Tuning a nanobody against a Brachymonas DUF1294 protein

Arg35 stands out on the DUF1294 domain-containing protein from Brachymonas, our target. This helix residue offers a positive charge, several hydrogen-bond donors and a long flank to lean against, and the starting nanobody uses all three. Every change in binding described here is a model's estimate from computed structures, with nothing measured.

The target sequence is: MNVSVVTHFEWLIGIYVAMSLCTLLVYGWDKLAARANKPRIPESYLHTLALLCGWPGGWLGQRLFRHKTVKPAFQTVFWLTVMLNMMALGGLLYWDLSRLP

The starting nanobody is: QVQLVESGGGLVQAGGSLRLSCAASGFTVSTRNIWWYRQAPGKEREWVAAIFALSGFTWYADSVKGRFTISRDNAKNTVYLQMNSLKPEDTAVYYCNVENEGSDDPDNDYWGQGTQVTVSA

The two are predicted to dock like this:
Amino acid sequence: MNVSVVTHFEWLIGIYVAMSLCTLLVYGWDKLAARANKPRIPESYLHTLALLCGWPGGWLGQRLFRHKTVKPAFQTVFWLTVMLNMMALGGLLYWDLSRLP
Amino acid sequence: QVQLVESGGGLVQAGGSLRLSCAASGFTVSTRNIWWYRQAPGKEREWVAAIFALSGFTWYADSVKGRFTISRDNAKNTVYLQMNSLKPEDTAVYYCNVENEGSDDPDNDYWGQGTQVTVSA
């Protein structure tokens, strides 16, 4: 097994875990801000976090906090960011495989 | 029909404790996010604590962290707010609120009538 590919896999897992936890907390904060009538986090920030490997945390946050679950426009953009992120992941893995001797 | 009845308010000296109850009917407390708010005379309504559906996560306003505890008793279909180390600034009418599904606006939710809590110096 190529050490470079294994290192990328370990880094990818770490990034997804870290970004997902961050995104989950940000969703919780936004729910709280909405309910406490405080400044909200822009939806563009939430989608950016999802695109940057945080979408598992965003999905979980929607369910745990019952936040954004009934907003079709948000859901459409959210799932588009998931698709874009997964295509980027596939591209990276293909690039790694194409560099194997 | 969704209804909420708060109880347990009263007069207490600073440093004392009270436990507020919010008896629910028309829904199961474990299936909805339940919020506590308070409003002092002449001031805006302020969020105090929340307990989230199913997960049971609890969140608190910074002003009450470490002193107040929200909990629920599914068998009695009741949510509690245990208030310890009370201060005069905690004096307010306390309201129980059940979240209307998908709403971020508390004004669209179901509210109780409120219970007065007065903390004397």
């Amino acid at each position: 097994m190529n050490v470079s590919v294994v290192t990328h896999f370990e880094w990818l897992i770490g990034i997804y875990v870290a970004m997902s936890l961050c995104t989950l907390l940000v969703y919780g904060w936004d729910k709280l801000a909405a309910r406490a009538n405080k400044p909200r986090i822009p939806e563009s920030y939430l989608h950016t976090l999802a695109l940057l490997c945080g979408w598992p945390g965003g999905w979980l946050g929607q369910r745990l906090f019952r936040h954004k679950t009934v907003k079709p426009a948000f859901q459409t953009v959210f799932w588009l960011t998931v698709m874009l992120n997964m295509m980027a992941l596939g591209g990276l893995l293909y690039w790694d495989l194409s560099r194997l001797p | 029909q969704v209804q909420l009845v708060e109880s347990g308010g009263g007069l207490v000296q600073a440093g004392g404790s009270l436990r507020l109850s919010c008896a629910a009917s028309g829904f199961t407390v474990s299936t909805r996010n339940i919020w506590w708010y308070r409003q002092a005379p002449g001031k805006e309504r302020e969020w105090v604590a929340a307990i989230f559906a199913l997960s049971g996560f609890t969140w608190y306003a910074d002003s009450v962290k470490g002193r107040f505890t929200i909990s629920r008793d599914n068998a009695k279909n009741t949510v509690y707010l245990q208030m310890n180390s009370l201060k005069p600034e905690d004096t307010a009418v306390y309201y129980c609120n059940v979240e209307n599904e998908g709403s971020d606006d508390p004004d669209n939710d179901y509210w109780g009538q409120g219970t007065q809590v007065t903390v004397s110096a």

Numbering runs sequentially along each chain, without an antibody scheme. At the outset, the binder's Trp35, Tyr37, Asn97, Glu99 and Asp109 gather around target Arg35, while its Trp47, Phe52 and Trp59 together cover target Leu32 and Phe65. Each step modifies the current lead, the best design so far.

What happens when T31S removes a methyl group from the binder's CDR1?

Result: predicted affinity is essentially unchanged, and the starting design remains the current lead. Thr31 only grazes target Arg66, whereas Ser31 hydrogen-bonds to it through the backbone. Binder Ser103 meanwhile loses its backbone hydrogen bond to target Arg35, so the two effects may cancel.

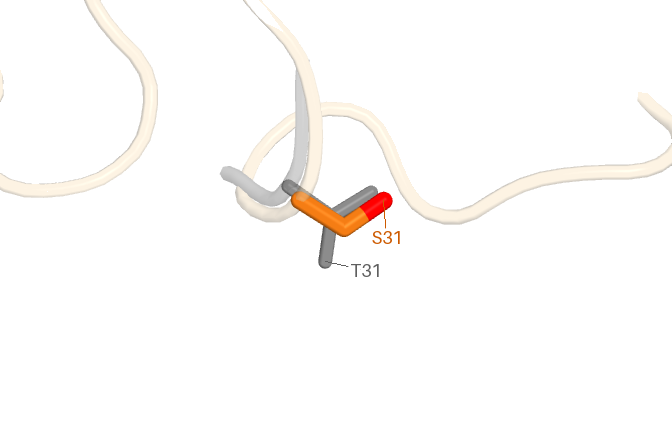
The T31S replacement with no target residue close enough to draw; close-ups show the old side chain in gray, the new one in orange and any target residues in blue. Dashes in these pictures mark polar contacts in a single prediction; the text follows the consensus of the predictions, so the two can differ.

How does the binder respond to W35E in CDR1, S55E in CDR2 and D105Y in CDR3 together?

Result: predicted affinity falls sharply, and the set is dropped. Binder Trp35 had rested against target Leu32 and Arg35, while Ser55 and Asp105 only brushed the target. The variant cannot be placed reliably. Losing the broad indole ring is a plausible cause, but this step cannot separate the three replacements.

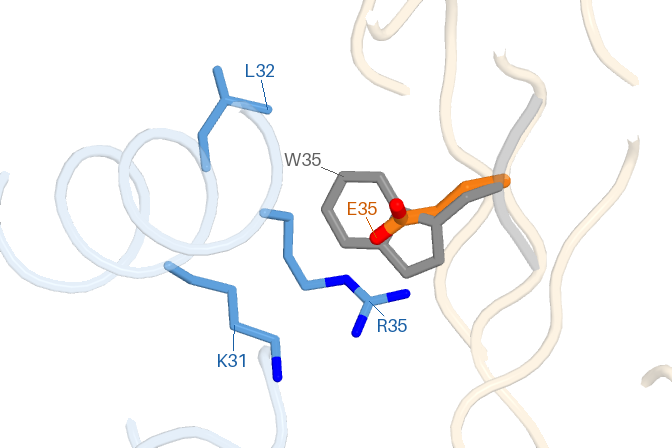
W35E laid onto the earlier design's pose, with target Lys31, Leu32 and Arg35.

What if S55G alone removes that CDR2 side chain?

Result: predicted affinity rises, and this becomes the current lead. Ser55 had skimmed target Leu64, and Gly55 makes no lasting contact. Its neighbors do, however: binder Leu54 now settles against target Leu64, and binder Phe57 against target Phe65. Glycine's backbone freedom may let the loop fit this hydrophobic patch, apparently outweighing the loss of the hydrogen bond from binder Ser103 to target Arg35.

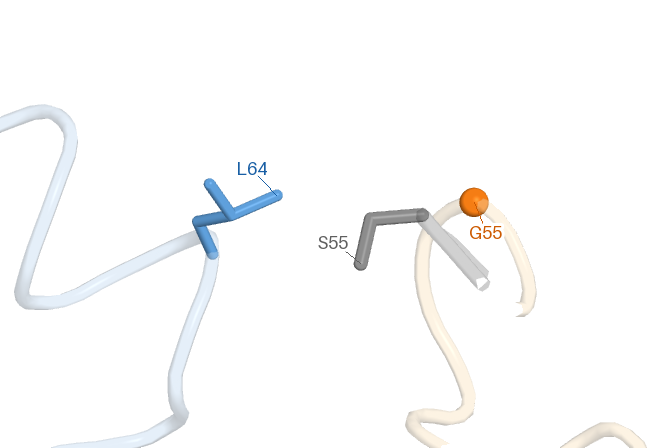
S55G beside target Leu64.

What does G102F, adding a ring to CDR3, do?

Result: the calculation favors it, and it joins S55G in the current lead. Gly102 lightly touched target Thr69 and Val70, and Phe102 merely grazes Val70. Elsewhere, binder Tyr37 gains a hydrogen bond to target Arg35, and binder Leu54 reaches target Arg63. Binder Thr31 lets go of target Arg66, and binder Asp104 of target Lys31 and Ala34. The benefit is probably indirect, since the ring itself hardly meets the target.

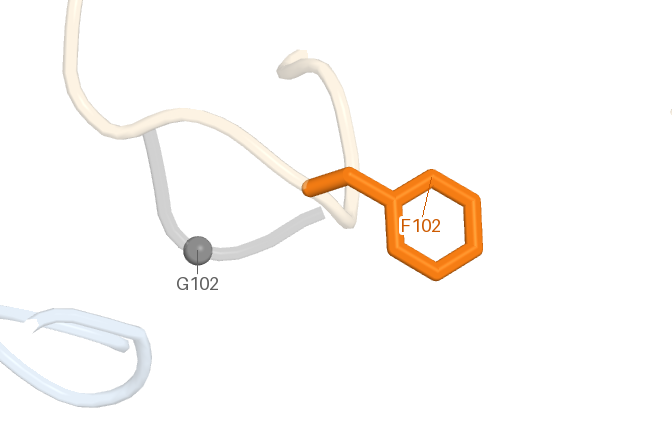
G102F, with the old binder laid onto the new pose and no target residue close enough to draw.

How does N100L, a nonpolar replacement of similar size in CDR3, fare?

Result: a large predicted loss, so Asn100 stays. Its backbone had hydrogen-bonded to target Arg66, and the variant has no dependable pose. Leucine has the same backbone atoms, so that contact alone does not explain the loss. Asparagine may help shape the loop.

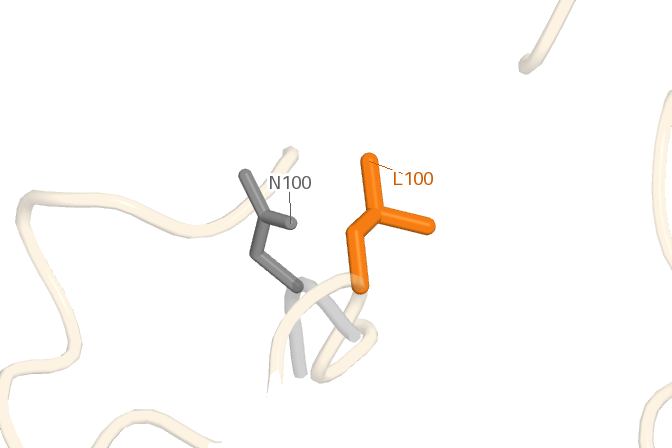
N100L laid onto the earlier design's pose, with no target residue close enough to draw.

What follows when E99D shortens a CDR3 acid by one carbon?

Result: predicted affinity is far lower, and the current lead stands. Binder Glu99 forms salt bridges with target Lys31 and Arg66 and lies against Arg35. With aspartate, the model finds no convincing arrangement. The charge is the same, which suggests that reach matters.

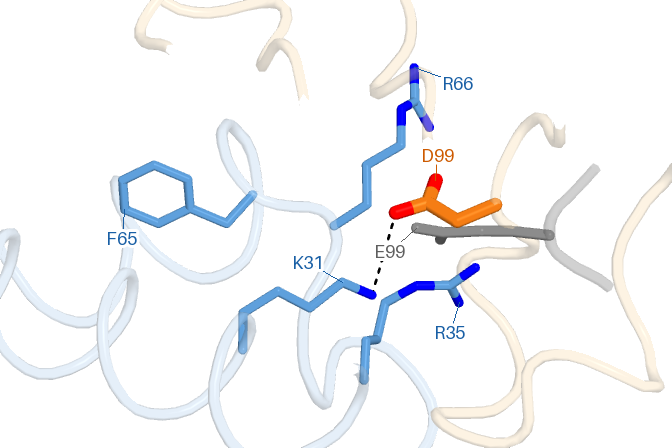
E99D among target Lys31, Arg35, Phe65 and Arg66.

And if F52W enlarges an aromatic ring in CDR2?

Result: it is expected to hurt badly and is set aside. Binder Phe52 sits against target Phe65, while the tryptophan variant's placement is uncertain. The space may be too tight for a double ring.

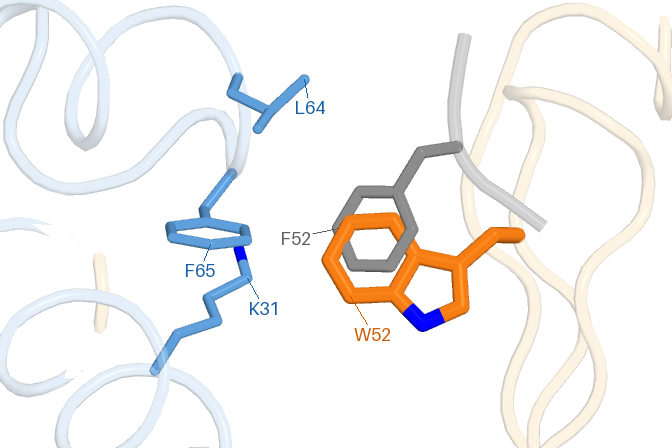
F52W near target Lys31, Leu64 and Phe65.

What about W35Q, a single polar replacement in CDR1?

Result: the calculation strongly disfavors it, and the tryptophan stays. Binder Trp35 lies along target Arg35, and no trustworthy pose emerges with glutamine. An aromatic face suits arginine's flat, charged end, and an amide probably cannot substitute. This also makes W35E a likelier contributor to the earlier loss.

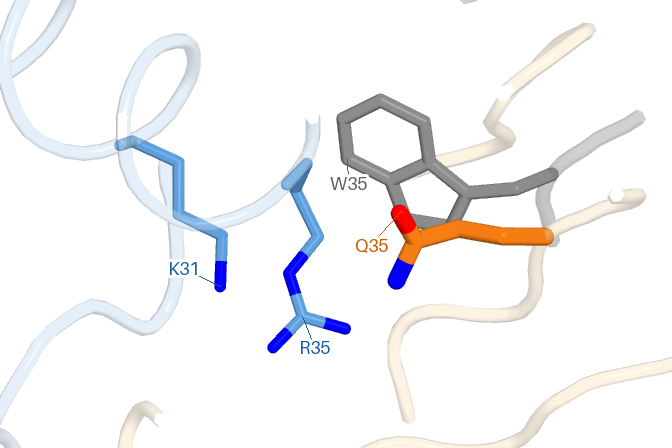
W35Q with target Lys31 and Arg35.

The site is rich in positive charge, so what does an acid in CDR2, L54D, bring?

Result: predicted affinity falls, and Leu54 is kept. The leucine nestled against target Arg63 and Leu64. Aspartate instead forms a salt bridge with target Arg66, which also regains its hydrogen bond from binder Thr31. The new charge pair seems to be worth less than the nonpolar contact it displaces.

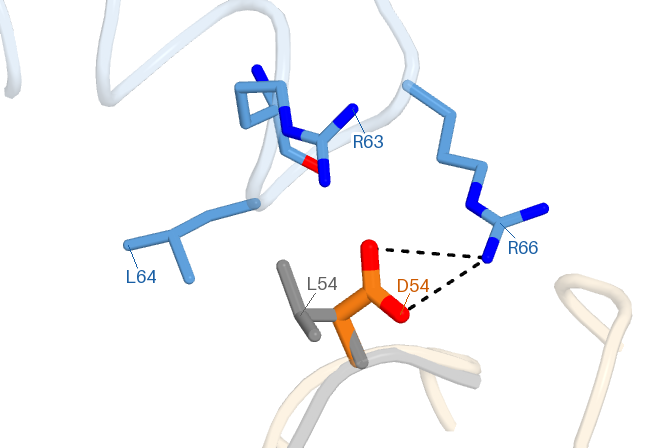
L54D with target Arg63, Leu64 and Arg66.

How do F52I in CDR2 and F102S and D109H in CDR3 perform together?

Result: predicted affinity falls steeply, and the combination is discarded. Binder Ile52 still meets target Phe65, and Ser102 still skims target Val70. His109 exchanges a salt bridge to target Arg35 for a hydrogen bond and packing. That arginine gains a bridge from binder Glu99 but loses contact with binder Pro106. The missing charge at 109 or ring at 52 could be responsible, though neither is tested alone.

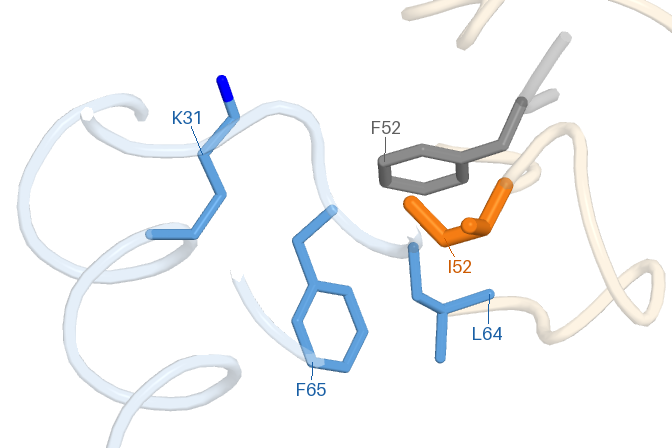
F52I with target Lys31, Leu64 and Phe65.

What if E99N puts a neutral amide in CDR3?

Result: a large predicted loss, leaving the current lead in place. Asparagine cannot form Glu99's salt bridges to target Lys31 and Arg66, and the variant cannot be positioned with confidence. Taken with E99D, this suggests that the position needs glutamate's length, and probably its charge.

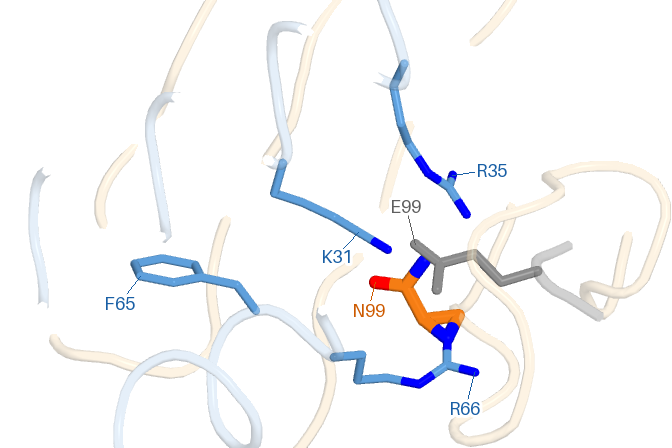
E99N among target Lys31, Arg35, Phe65 and Arg66.

What comes of F102V, a smaller, branched side chain in CDR3?

Result: predicted affinity is lower, so valine is not adopted. Both residues only brush target Val70, and the contacts do not explain the difference.

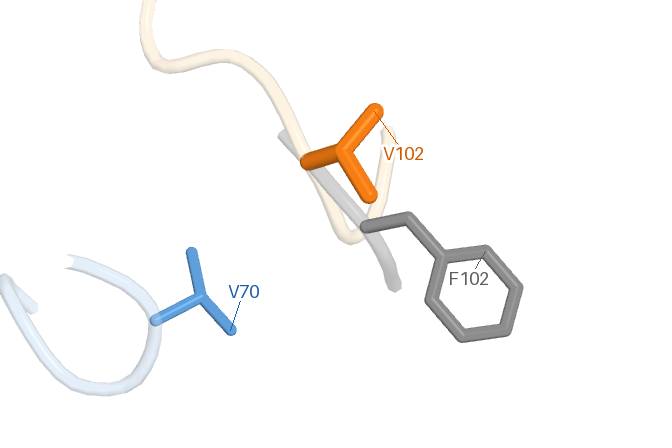
F102V beside target Val70.

How does stiffening CDR3 with S103P play out?

Result: it is disfavored by the calculation, and Ser103 remains. The serine lightly touched target Arg66 and Val70, whereas proline presses against Arg66. Binder Asp104 gains contacts with target Lys68, and binder Phe52 with target Lys31. However, binder Leu54 leaves target Arg63 and binder Pro106 leaves target Arg35. Proline may impose a less suitable loop shape despite the new contacts.

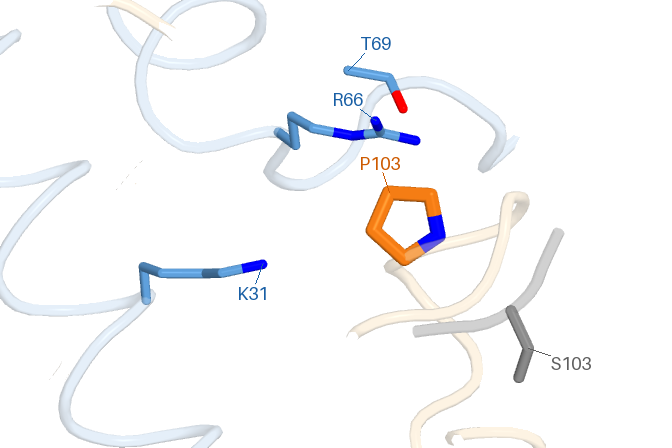
S103P, with the old binder laid onto the new pose, near target Lys31, Arg66 and Thr69.

What is the effect of N97S at the base of CDR3?

Result: it is expected to hurt and is not kept. Asn97 hydrogen-bonds to target Arg35, which serine seems too short to reach. Binder Tyr37 also loses its hydrogen bonds to that arginine, although binder Glu99 gains a salt bridge to it. Asn97 may hold the arginine in position for its other partners.

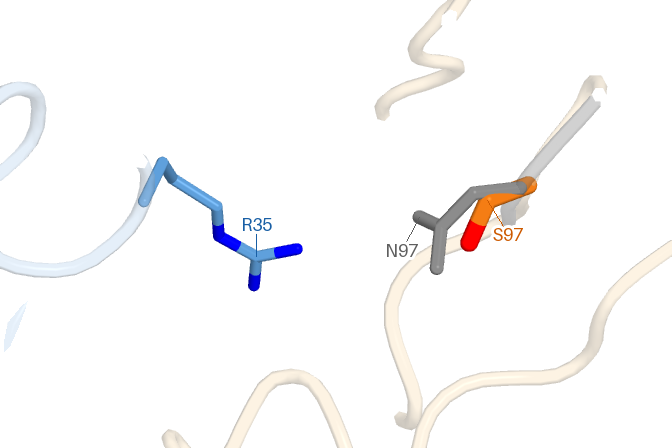
N97S beside target Arg35.

What happens when CDR3 takes E101V, F102S and P106G at once?

Result: predicted affinity is higher, and all three enter the current lead. Val101 gives up Glu101's backbone hydrogen bond to target Arg66, Ser102 still grazes target Val70, and Gly106 loosens proline's contact with target Arg35. The gains lie at unchanged residues: binder Asp105 now lies against target Lys31 and forms a salt bridge with it, and binder Asp104 meets target Val70. The loop may have rearranged to present its acids better, but no single replacement can take the credit.

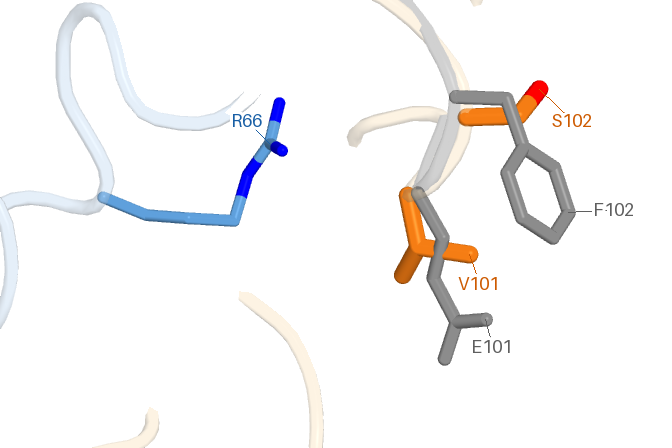
E101V and F102S near target Arg66.

How does N33F, placing a CDR1 ring near target Phe65, fare?

Result: predicted affinity is much lower, and Asn33 is retained. Its amide hydrogen-bonds to the backbone of target Phe65. Phenylalanine's side chain cannot do that and may crowd the spot, though there is no reliable pose to inspect.

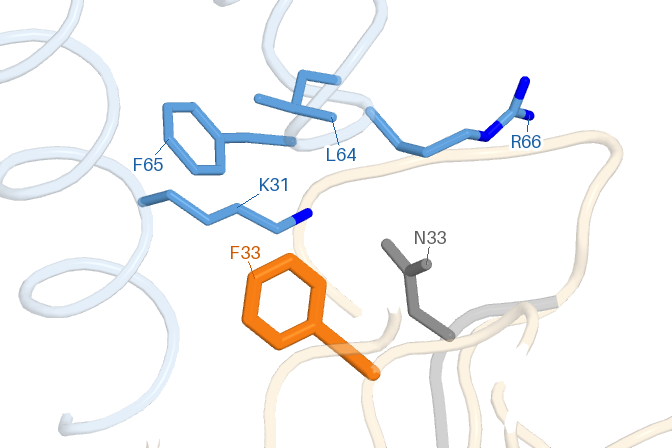
N33F with target Lys31, Leu64, Phe65 and Arg66.

What does E99D do in the altered CDR3?

Result: again a large predicted loss, and Glu99 stays. Glutamate still bridges target Lys31 and Arg66 in the current lead, and the aspartate variant has no well-defined placement. The need for reach appears to survive the changes to the loop.

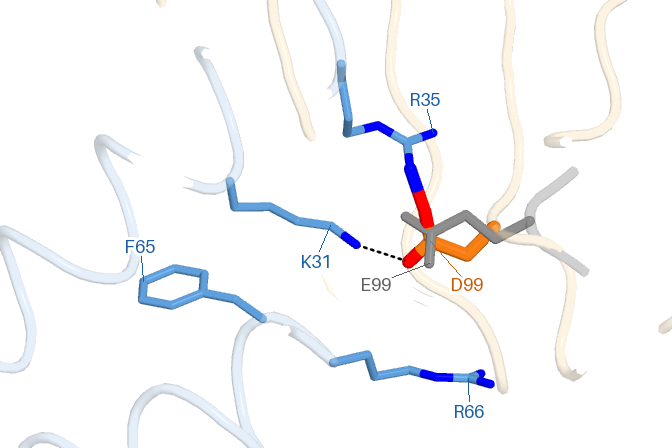
E99D in the altered CDR3, with target Lys31, Arg35, Phe65 and Arg66.

The best design overall carries S55G, E101V, G102S and P106G relative to the start. Its predicted affinity is far higher than the starting nanobody's, and its interface is modelled with moderate confidence.

Its sequence is: QVQLVESGGGLVQAGGSLRLSCAASGFTVSTRNIWWYRQAPGKEREWVAAIFALGGFTWYADSVKGRFTISRDNAKNTVYLQMNSLKPEDTAVYYCNVENVSSDDGDNDYWGQGTQVTVSA

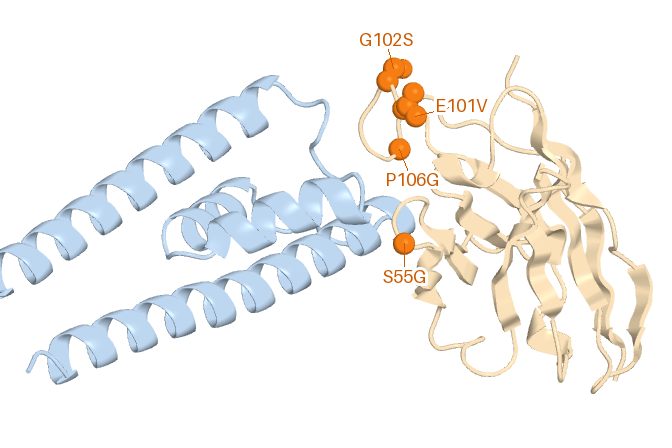
The final complex, with the target in pale blue, the binder in pale orange and the side chains that differ from the start as orange spheres.

What, then, does this target want? The predictions favor enclosing target Arg35 with an aromatic face from binder Trp35, hydrogen bonds from Tyr37 and Asn97, and negative charge from Asp105 and Asp109. They favor a long acid at binder position 99 to span target Lys31 and Arg66, and a small amide at 33 to meet the backbone of target Phe65. The target's Leu32, Leu64 and Phe65 suit the nonpolar cover of binder Trp47, Phe52, Leu54, Phe57 and Trp59.

On the binder, the calculation disfavors shortening Glu99, enlarging Phe52, making Trp35 or Leu54 polar, trimming Asn97, putting hydrophobic residues at 33 or 100, and placing proline at 103. The predicted gains come from the interface's edges, at Gly55 and in the middle of CDR3, where replacements appear to help neighboring residues reach the target.